# Reading a nanobody interface with a Legionella DUF4286 protein

This site on a DUF4286 domain-containing protein from Legionella poses a problem of mixed chemistry. Its mostly helical surface sets acidic and basic side chains beside nonpolar ones, and a binder must accommodate all three. Every structure and binding effect described here is computed rather than measured.

Target sequence: MIVYEVNLEVNETIFKEYINWLKPHINELLAIEGFIKADLLFDRFNETKEVRKITVAYYLTDYAAYDNYVNNYAAKLREDALRRFNGQFNSSRRVLELEGTYSL

Starting nanobody: EVQLVESGGGLVQPGGSLRLSCAASGFTIKSTDMIGWVRRAPGKGEELVARLGIRLGATYYADSVKGRFTISADISKNTAYLQMNSLRVEDTAVYYCARLELLGRYDYYVDIWGQGTLVTVSS

Predicted structure:
């Protein structure tokens, strides 16, 4: 199982609009073959008055599913975000292999 | 009034084909929408048969229909379709068009239901 993290720094002035855009966007990714679920996470301990920090953690079945997303879908979705919000957010990404899940 | 209106149901023999239509009225199907088909048969409960993400064209099919059913949409006609081939008696159900959101791969929420169209597969 693969975890694809999208880490976002979003200007406070457009944050509400950004979240309203982001939720349908997450749904679009979940429809892609090999996507399992997503967590929308707010990093409240590292935000500032001017910048909100959030993470979307997407869970995928395997690396082949991630590769399919990158090759066939990612560019179109990233262009939409840039067209709407250019200059008002930053993003970074990492791809992690899920070694184990521990719960109560 | 916001509506999804199904058509194309009826009686068909096993091995036959039907094409269901789902016309949206009172709203335009948007690129961020997801349209699906849900069926209900006596004693079997609710089953998500197929869904289509409009912008990306991403699809899902239930294992019971994979390879036999095809979901599509024509945005210029504000309409979604379910092509059902190689029909079996166990496909007999009321079929509902739905606009939905995913909560997870197997979990969803429907915000607009169609009225349903009956499909009967019988010799």
């Amino acid at each position: 199982m693969i975890v694809y993290e999208v880490n976002l720094e979003v200007n406070e002035t457009i944050f509400k609009e950004y979240i309203n855009w982001l939720k349908p966007h997450i749904n679009e990714l979940l429809a892609i073959e090999g996507f399992i679920k997503a967590d929308l996470l707010f990093d409240r301990f590292n935000e500032t008055k001017e910048v909100r920090k959030i993470t979307v953690a997407y869970y995928l079945t395997d690396y082949a599913a991630y590769d399919n997303y990158v090759n066939n879908y990612a560019a179109k979705l990233r262009e939409d975000a840039l067209r709407r919000f250019n200059g008002q957010f930053n993003s970074s990404r990492r791809v992690l292999e899920l070694e184990g899940t521990y719960s109560l | 009034e916001v509506q999804l209106v199904e058509s194309g149901g009826g009686l068909v023999q096993p091995g036959g084909s039907l094409r269901l239509s789902c016309a949206a009225s009172g709203f335009t199907i948007k690129s961020t929408d997801m349209i699906g088909w849900v069926r209900r048969a006596p004693g079997k409960g609710e089953e998500l048969v197929a869904r289509l993400g409009i912008r990306l064209g991403a699809t899902y099919y239930a294992d019971s229909v994979k390879g036999r059913f095809t979901i599509s949409a024509d945005i210029s006609k504000n309409t979604a379709y379910l092509q059902m081939n190689s029909l079996r008696v166990e496909d007999t159900a009321v079929y509902y068009c739905a606009r939905l959101e995913l909560l997870g791969r197997y979990d969803y929420y429907v915000d607009i239901w169609g009225q349903g169209t009956l499909v009967t597969v019988s010799s």

Numbering is sequential along each chain rather than by an antibody scheme. Each design applies swaps to the incumbent, the best nanobody so far. Residues belong to the nanobody unless marked as the target's.

## Design 1

Problem: Going by predicted binding, is R51K a swap I'd regret ordering?

Solution: Probably; predicted binding gets worse. R51 in CDR2 hydrogen-bonds to the backbone of target A31, while the lysine variant has no reliable placement. Lysine keeps the charge, so arginine's reach or hydrogen-bonding geometry may matter.

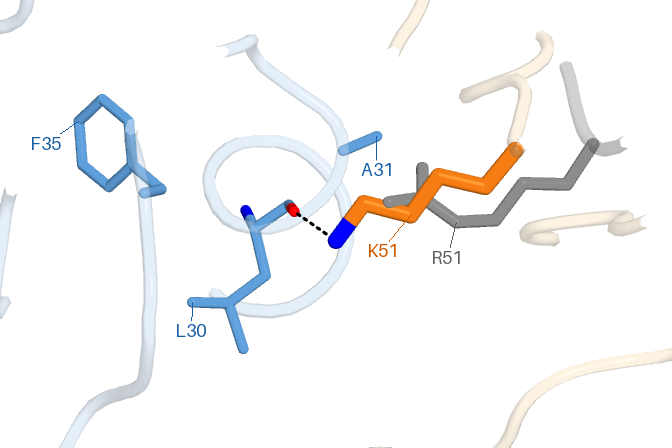
R51K near target L30, A31 and F35, with the old side chain gray, the new one orange and target residues blue. The close-ups each come from a single predicted structure, whose polar contacts are dashed; the description keeps to bonds found in a majority of the models.

## Design 2

Problem: True or false: the M34I, R55Y variant is predicted to outperform the incumbent in binding.

Solution: False; it is expected to underperform. M34 in CDR1 rests against target A31, and R55 in CDR2 forms salt bridges with target E28 and D80. Tyrosine lacks the charge for these, but the variant's placement is uncertain and neither swap is isolated.

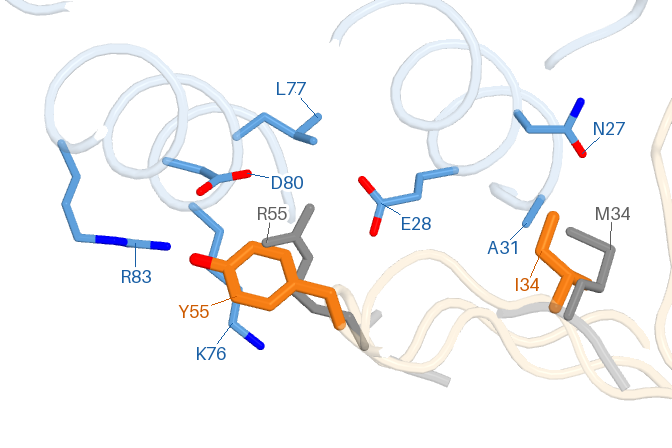
R55Y and M34I with target N27, E28, A31 and D80.

## Design 3

Problem: What happens to modelled binding if we go with T32S and R55G?

Solution: Modelled binding gets far weaker. T32 in CDR1 only grazes target P24 and E28, whereas glycine at 55 removes a salt-bridging side chain. No dependable complex emerges, and either swap could contribute.

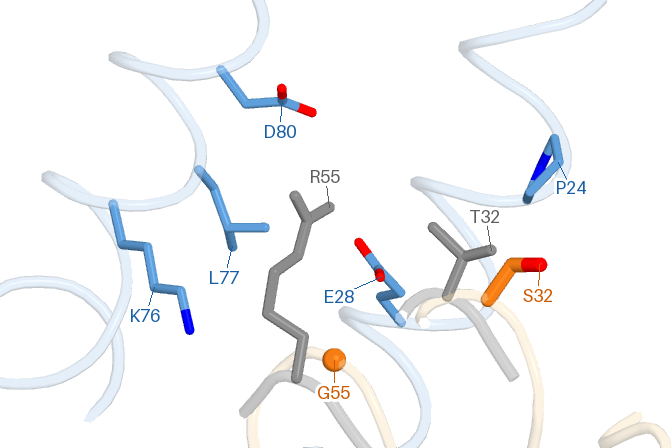
R55G and T32S with target P24, E28 and D80.

## Design 4

Problem: How would E101Y change predicted engagement with the target?

Solution: Predicted engagement stays about the same, and E101 is retained. Glutamate and tyrosine at this CDR3 position both merely brush target N27.

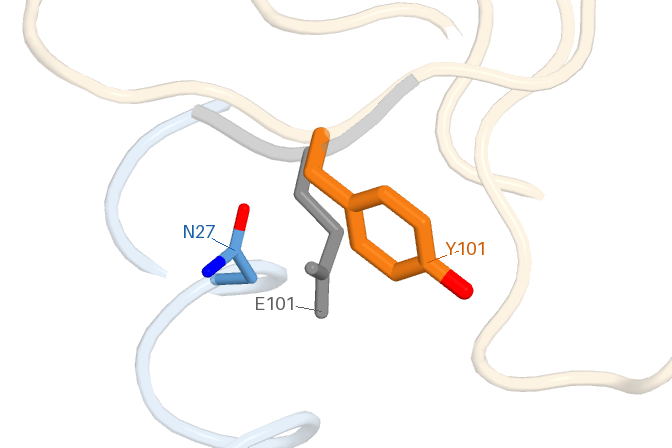
E101Y beside target N27.

## Design 5

Problem: Would the binding prediction make me regret ordering G53A?

Solution: No, predicted binding improves, and this becomes the incumbent. G53 in CDR2 has no consistent target contact, while alanine lightly touches target A31. M34 also gains contact with target N27, and A58 leaves target I32. The added methyl may steady the loop.

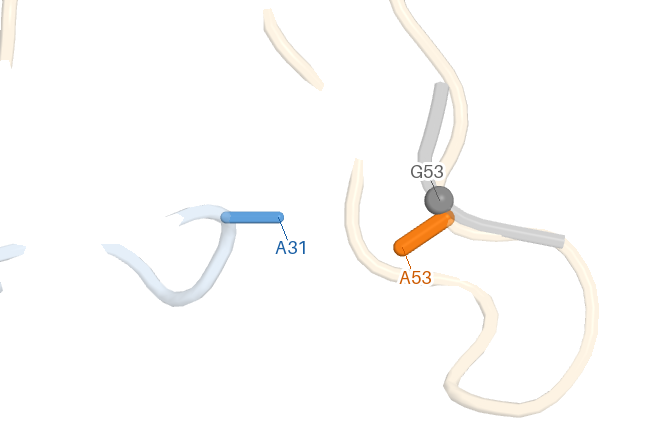
G53A beside target A31.

## Design 6

Problem: True or false: M34W with L56I would beat the incumbent in computed binding.

Solution: False; computed binding is far worse. M34 lies against target N27 and A31, and L56 in CDR2 nestles among target E28, I32, Y73 and L77. Added bulk at 34 or altered branching at 56 could interfere, but the variant's structure is too uncertain to tell.

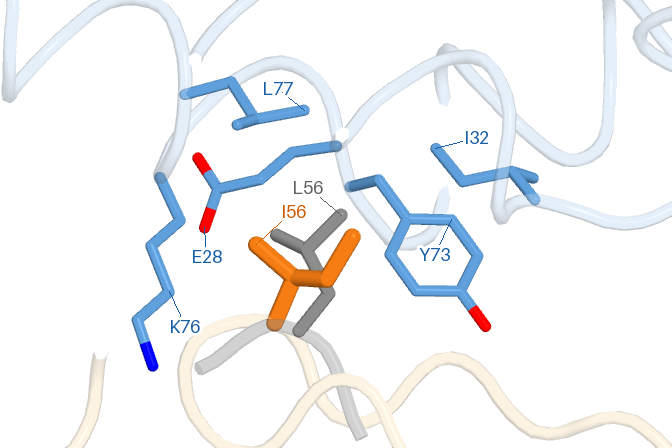
L56I among target E28, I32, Y73, K76 and L77.

## Design 7

Problem: What happens to predicted binding with L100D and R105L?

Solution: Predicted binding falls sharply. In CDR3, L100 grazes target N27, and R105 makes a backbone-to-backbone hydrogen bond with target I36. Leucine could in principle keep that bond, and the variant cannot be placed reliably, so contacts leave the loss unexplained.

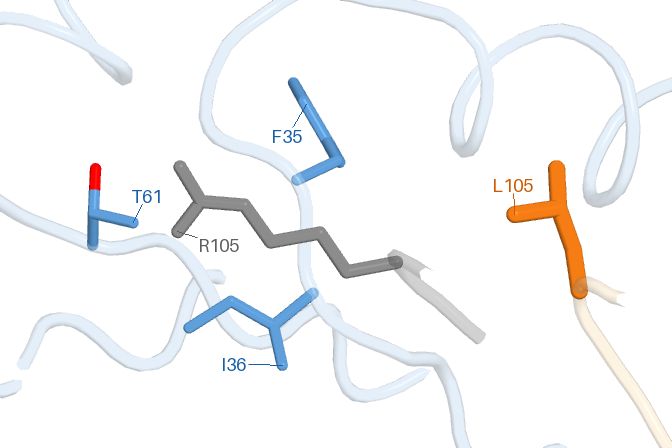
R105L, laid onto the earlier design's pose, near target F35, I36 and T61.

## Design 8

Problem: How would R51I change modelled engagement?

Solution: It weakens modelled engagement. The incumbent's R51 lightly touches target L30 and A31. Isoleucine holds no lasting contact, although A58 regains target I32. As with lysine, the loss suggests a role for arginine's long reach and polar tip.

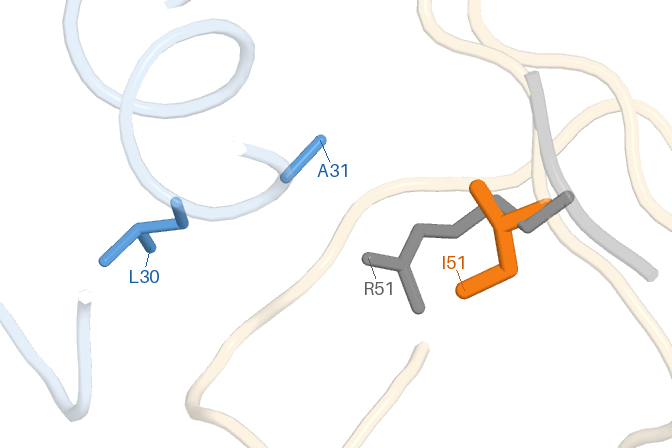
R51I near target L30 and A31.

## Design 9

Problem: Judging by computed binding, would I regret ordering R55S?

Solution: Probably; computed binding gets far worse. R55 pairs with target E28 and D80 and leans on target K76, despite the nearby positive charge of target R83. Short, neutral serine cannot replace those salt bridges, which may explain why no convincing complex forms.

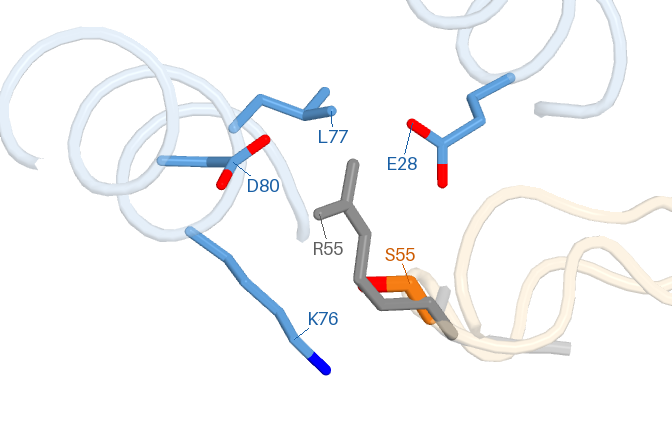
R55S with target E28, K76, L77 and D80.

## Design 10

Problem: True or false: R51S with L102I is expected to bind better than the incumbent.

Solution: False; it is expected to bind worse. S51 loses arginine's light contacts. I102 in CDR3 still meets target L30 and A31 but lacks L102's backbone hydrogen bond to target N27. Contacts shift elsewhere too, with M34 and A58 leaving target A31, so the cost cannot be assigned to one swap.

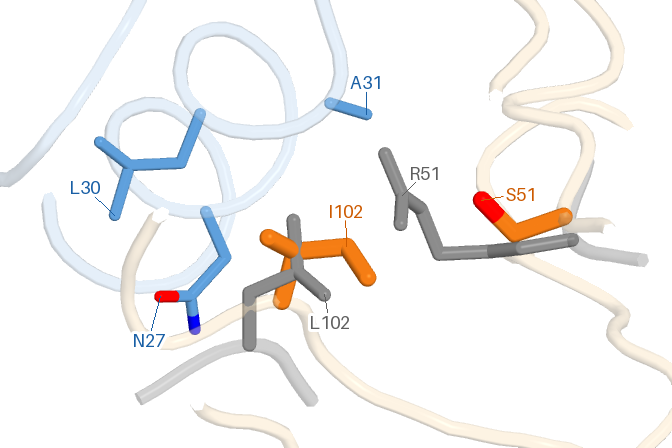
L102I and R51S with target N27, L30 and A31.

## Design 11

Problem: What happens to computed binding if we choose L56Y?

Solution: Computed binding gets much weaker. Leucine fits among target E28, I32, Y73 and L77, whereas the tyrosine variant finds no trustworthy position. Its larger, hydroxyl-bearing ring may not fit this mostly nonpolar space.

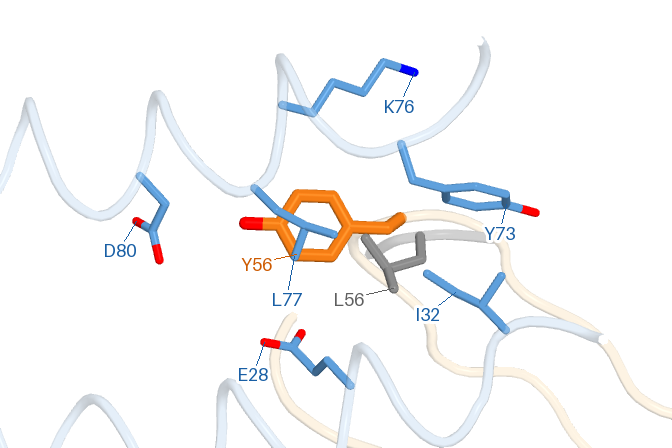
L56Y among target E28, I32, Y73 and L77.

## Design 12

Problem: How would E101W change the nanobody's predicted engagement?

Solution: It strengthens predicted engagement, and W101 joins the incumbent. Where glutamate skims target N27, tryptophan lies against target P24 and N27, and L100 gains a backbone hydrogen bond to that asparagine. Since tyrosine only ties, the broader ring seems more important than removing the charge.

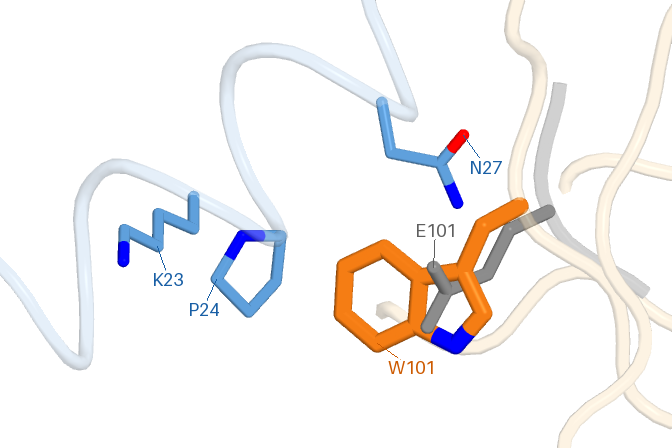
E101W with target K23, P24 and N27.

## Design 13

Problem: Is R55W an order I'd regret, given its modelled binding?

Solution: Probably; modelled binding gets worse. Tryptophan contacts target E28, K76 and L77 and has a backbone hydrogen bond to target K76. However, the salt bridges vanish, as does L100's bond to target N27. Packing apparently cannot make up for charge pairing here.

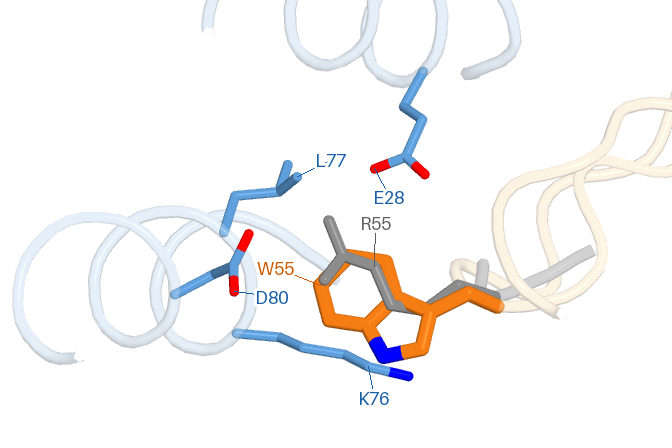
R55W with target E28, K76, L77 and D80.

## Design 14

Problem: True or false: M34N would outperform the incumbent in predicted binding.

Solution: False; it is predicted to underperform. Methionine sits against target N27 and A31, while asparagine only brushes these and target E28. L100's bond to target N27 is also lost. Position 34 appears to prefer a nonpolar side chain.

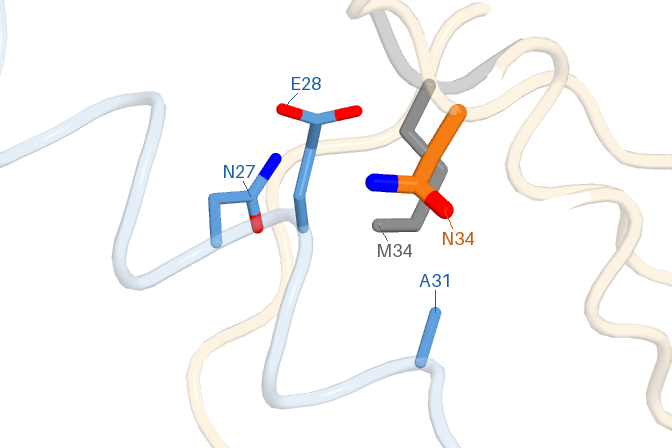
M34N with target N27, E28 and A31.

## Design 15

Problem: What happens to modelled binding with M34I and Y106N?

Solution: Modelled binding improves, and both swaps enter the incumbent. I34 keeps contact with target N27, though it and A58 lose target A31. Position 106 in CDR3 has no consistent contact before or after. These contacts do not explain the gain, and neither swap alone can be credited.

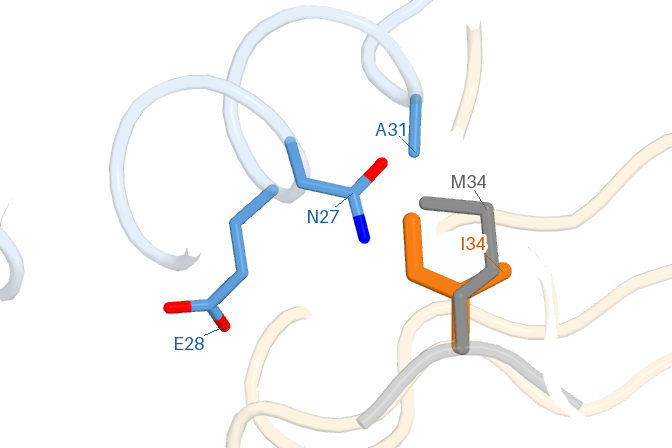
M34I with target N27, E28 and A31.

## Design 16

Problem: How would I34V change computed engagement?

Solution: It strengthens computed engagement, and V34 is carried forward. Valine still meets target N27, while R51 now presses against target A31 and R55 against target E28. The smaller nonpolar side chain may let CDR2 settle closer.

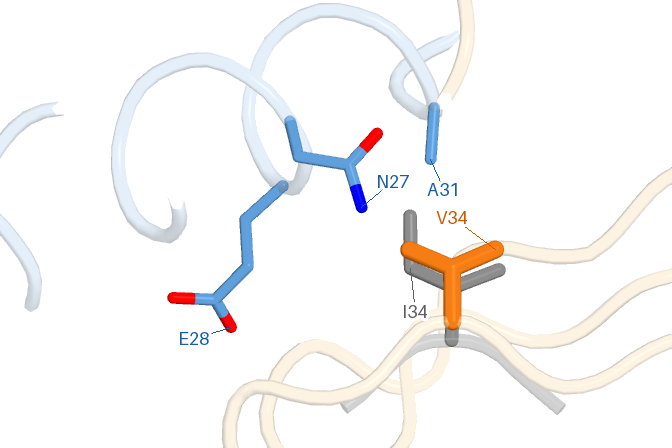
I34V with target N27, E28 and A31.

## Design 17

Problem: On predicted binding, would I regret ordering L56I?

Solution: Not really; predicted binding is roughly unchanged, and L56 stays. Isoleucine likewise contacts target E28, I32, Y73 and L77. A58 regains target A31, while R55 loses its packing against target E28. This tolerance points toward M34W as the liability in design 6, although the backgrounds differ.

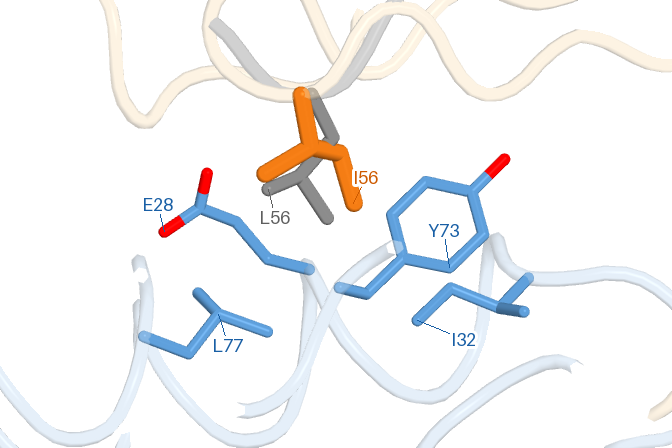
L56I among target E28, I32, Y73 and L77.

## What this target wants

The best overall is design 16, carrying M34V, G53A, E101W and Y106N. It is predicted to bind far better than the start, and its interface is modelled with confidence.

Final nanobody: EVQLVESGGGLVQPGGSLRLSCAASGFTIKSTDVIGWVRRAPGKGEELVARLAIRLGATYYADSVKGRFTISADISKNTAYLQMNSLRVEDTAVYYCARLWLLGRNDYYVDIWGQGTLVTVSS

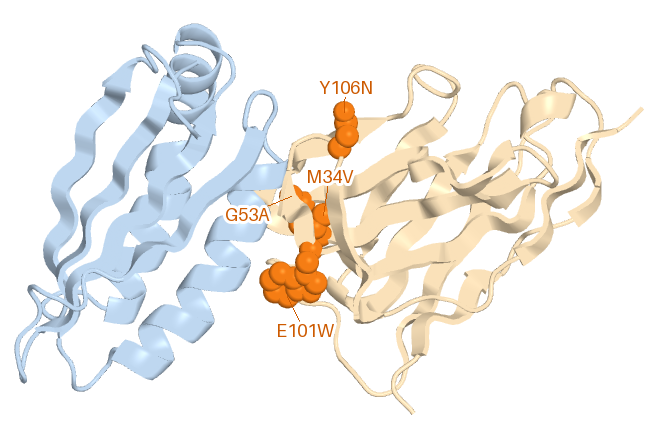
The final complex, with the target pale blue, the binder pale orange and side chains that differ from the start as orange spheres.

In CDR2, the predictions favor R55 to pair with target E28 and D80, R51 to reach the backbone of target A31, and alanine over glycine at 53. Leucine or isoleucine at 56 suits the patch formed by target I32, Y73 and L77.

Around target N27, they favor a small nonpolar residue at 34 and tryptophan at 101, which also covers target P24. L102 lies against target L30 and A31. Backbone hydrogen bonds link L100 and L102 to target N27, and R105 to target I36.

The predictions argue against replacing R51, even with lysine, against neutral residues at 55, and against tyrosine at 56 or asparagine at 34. More tentatively, they also disfavor tryptophan at 34.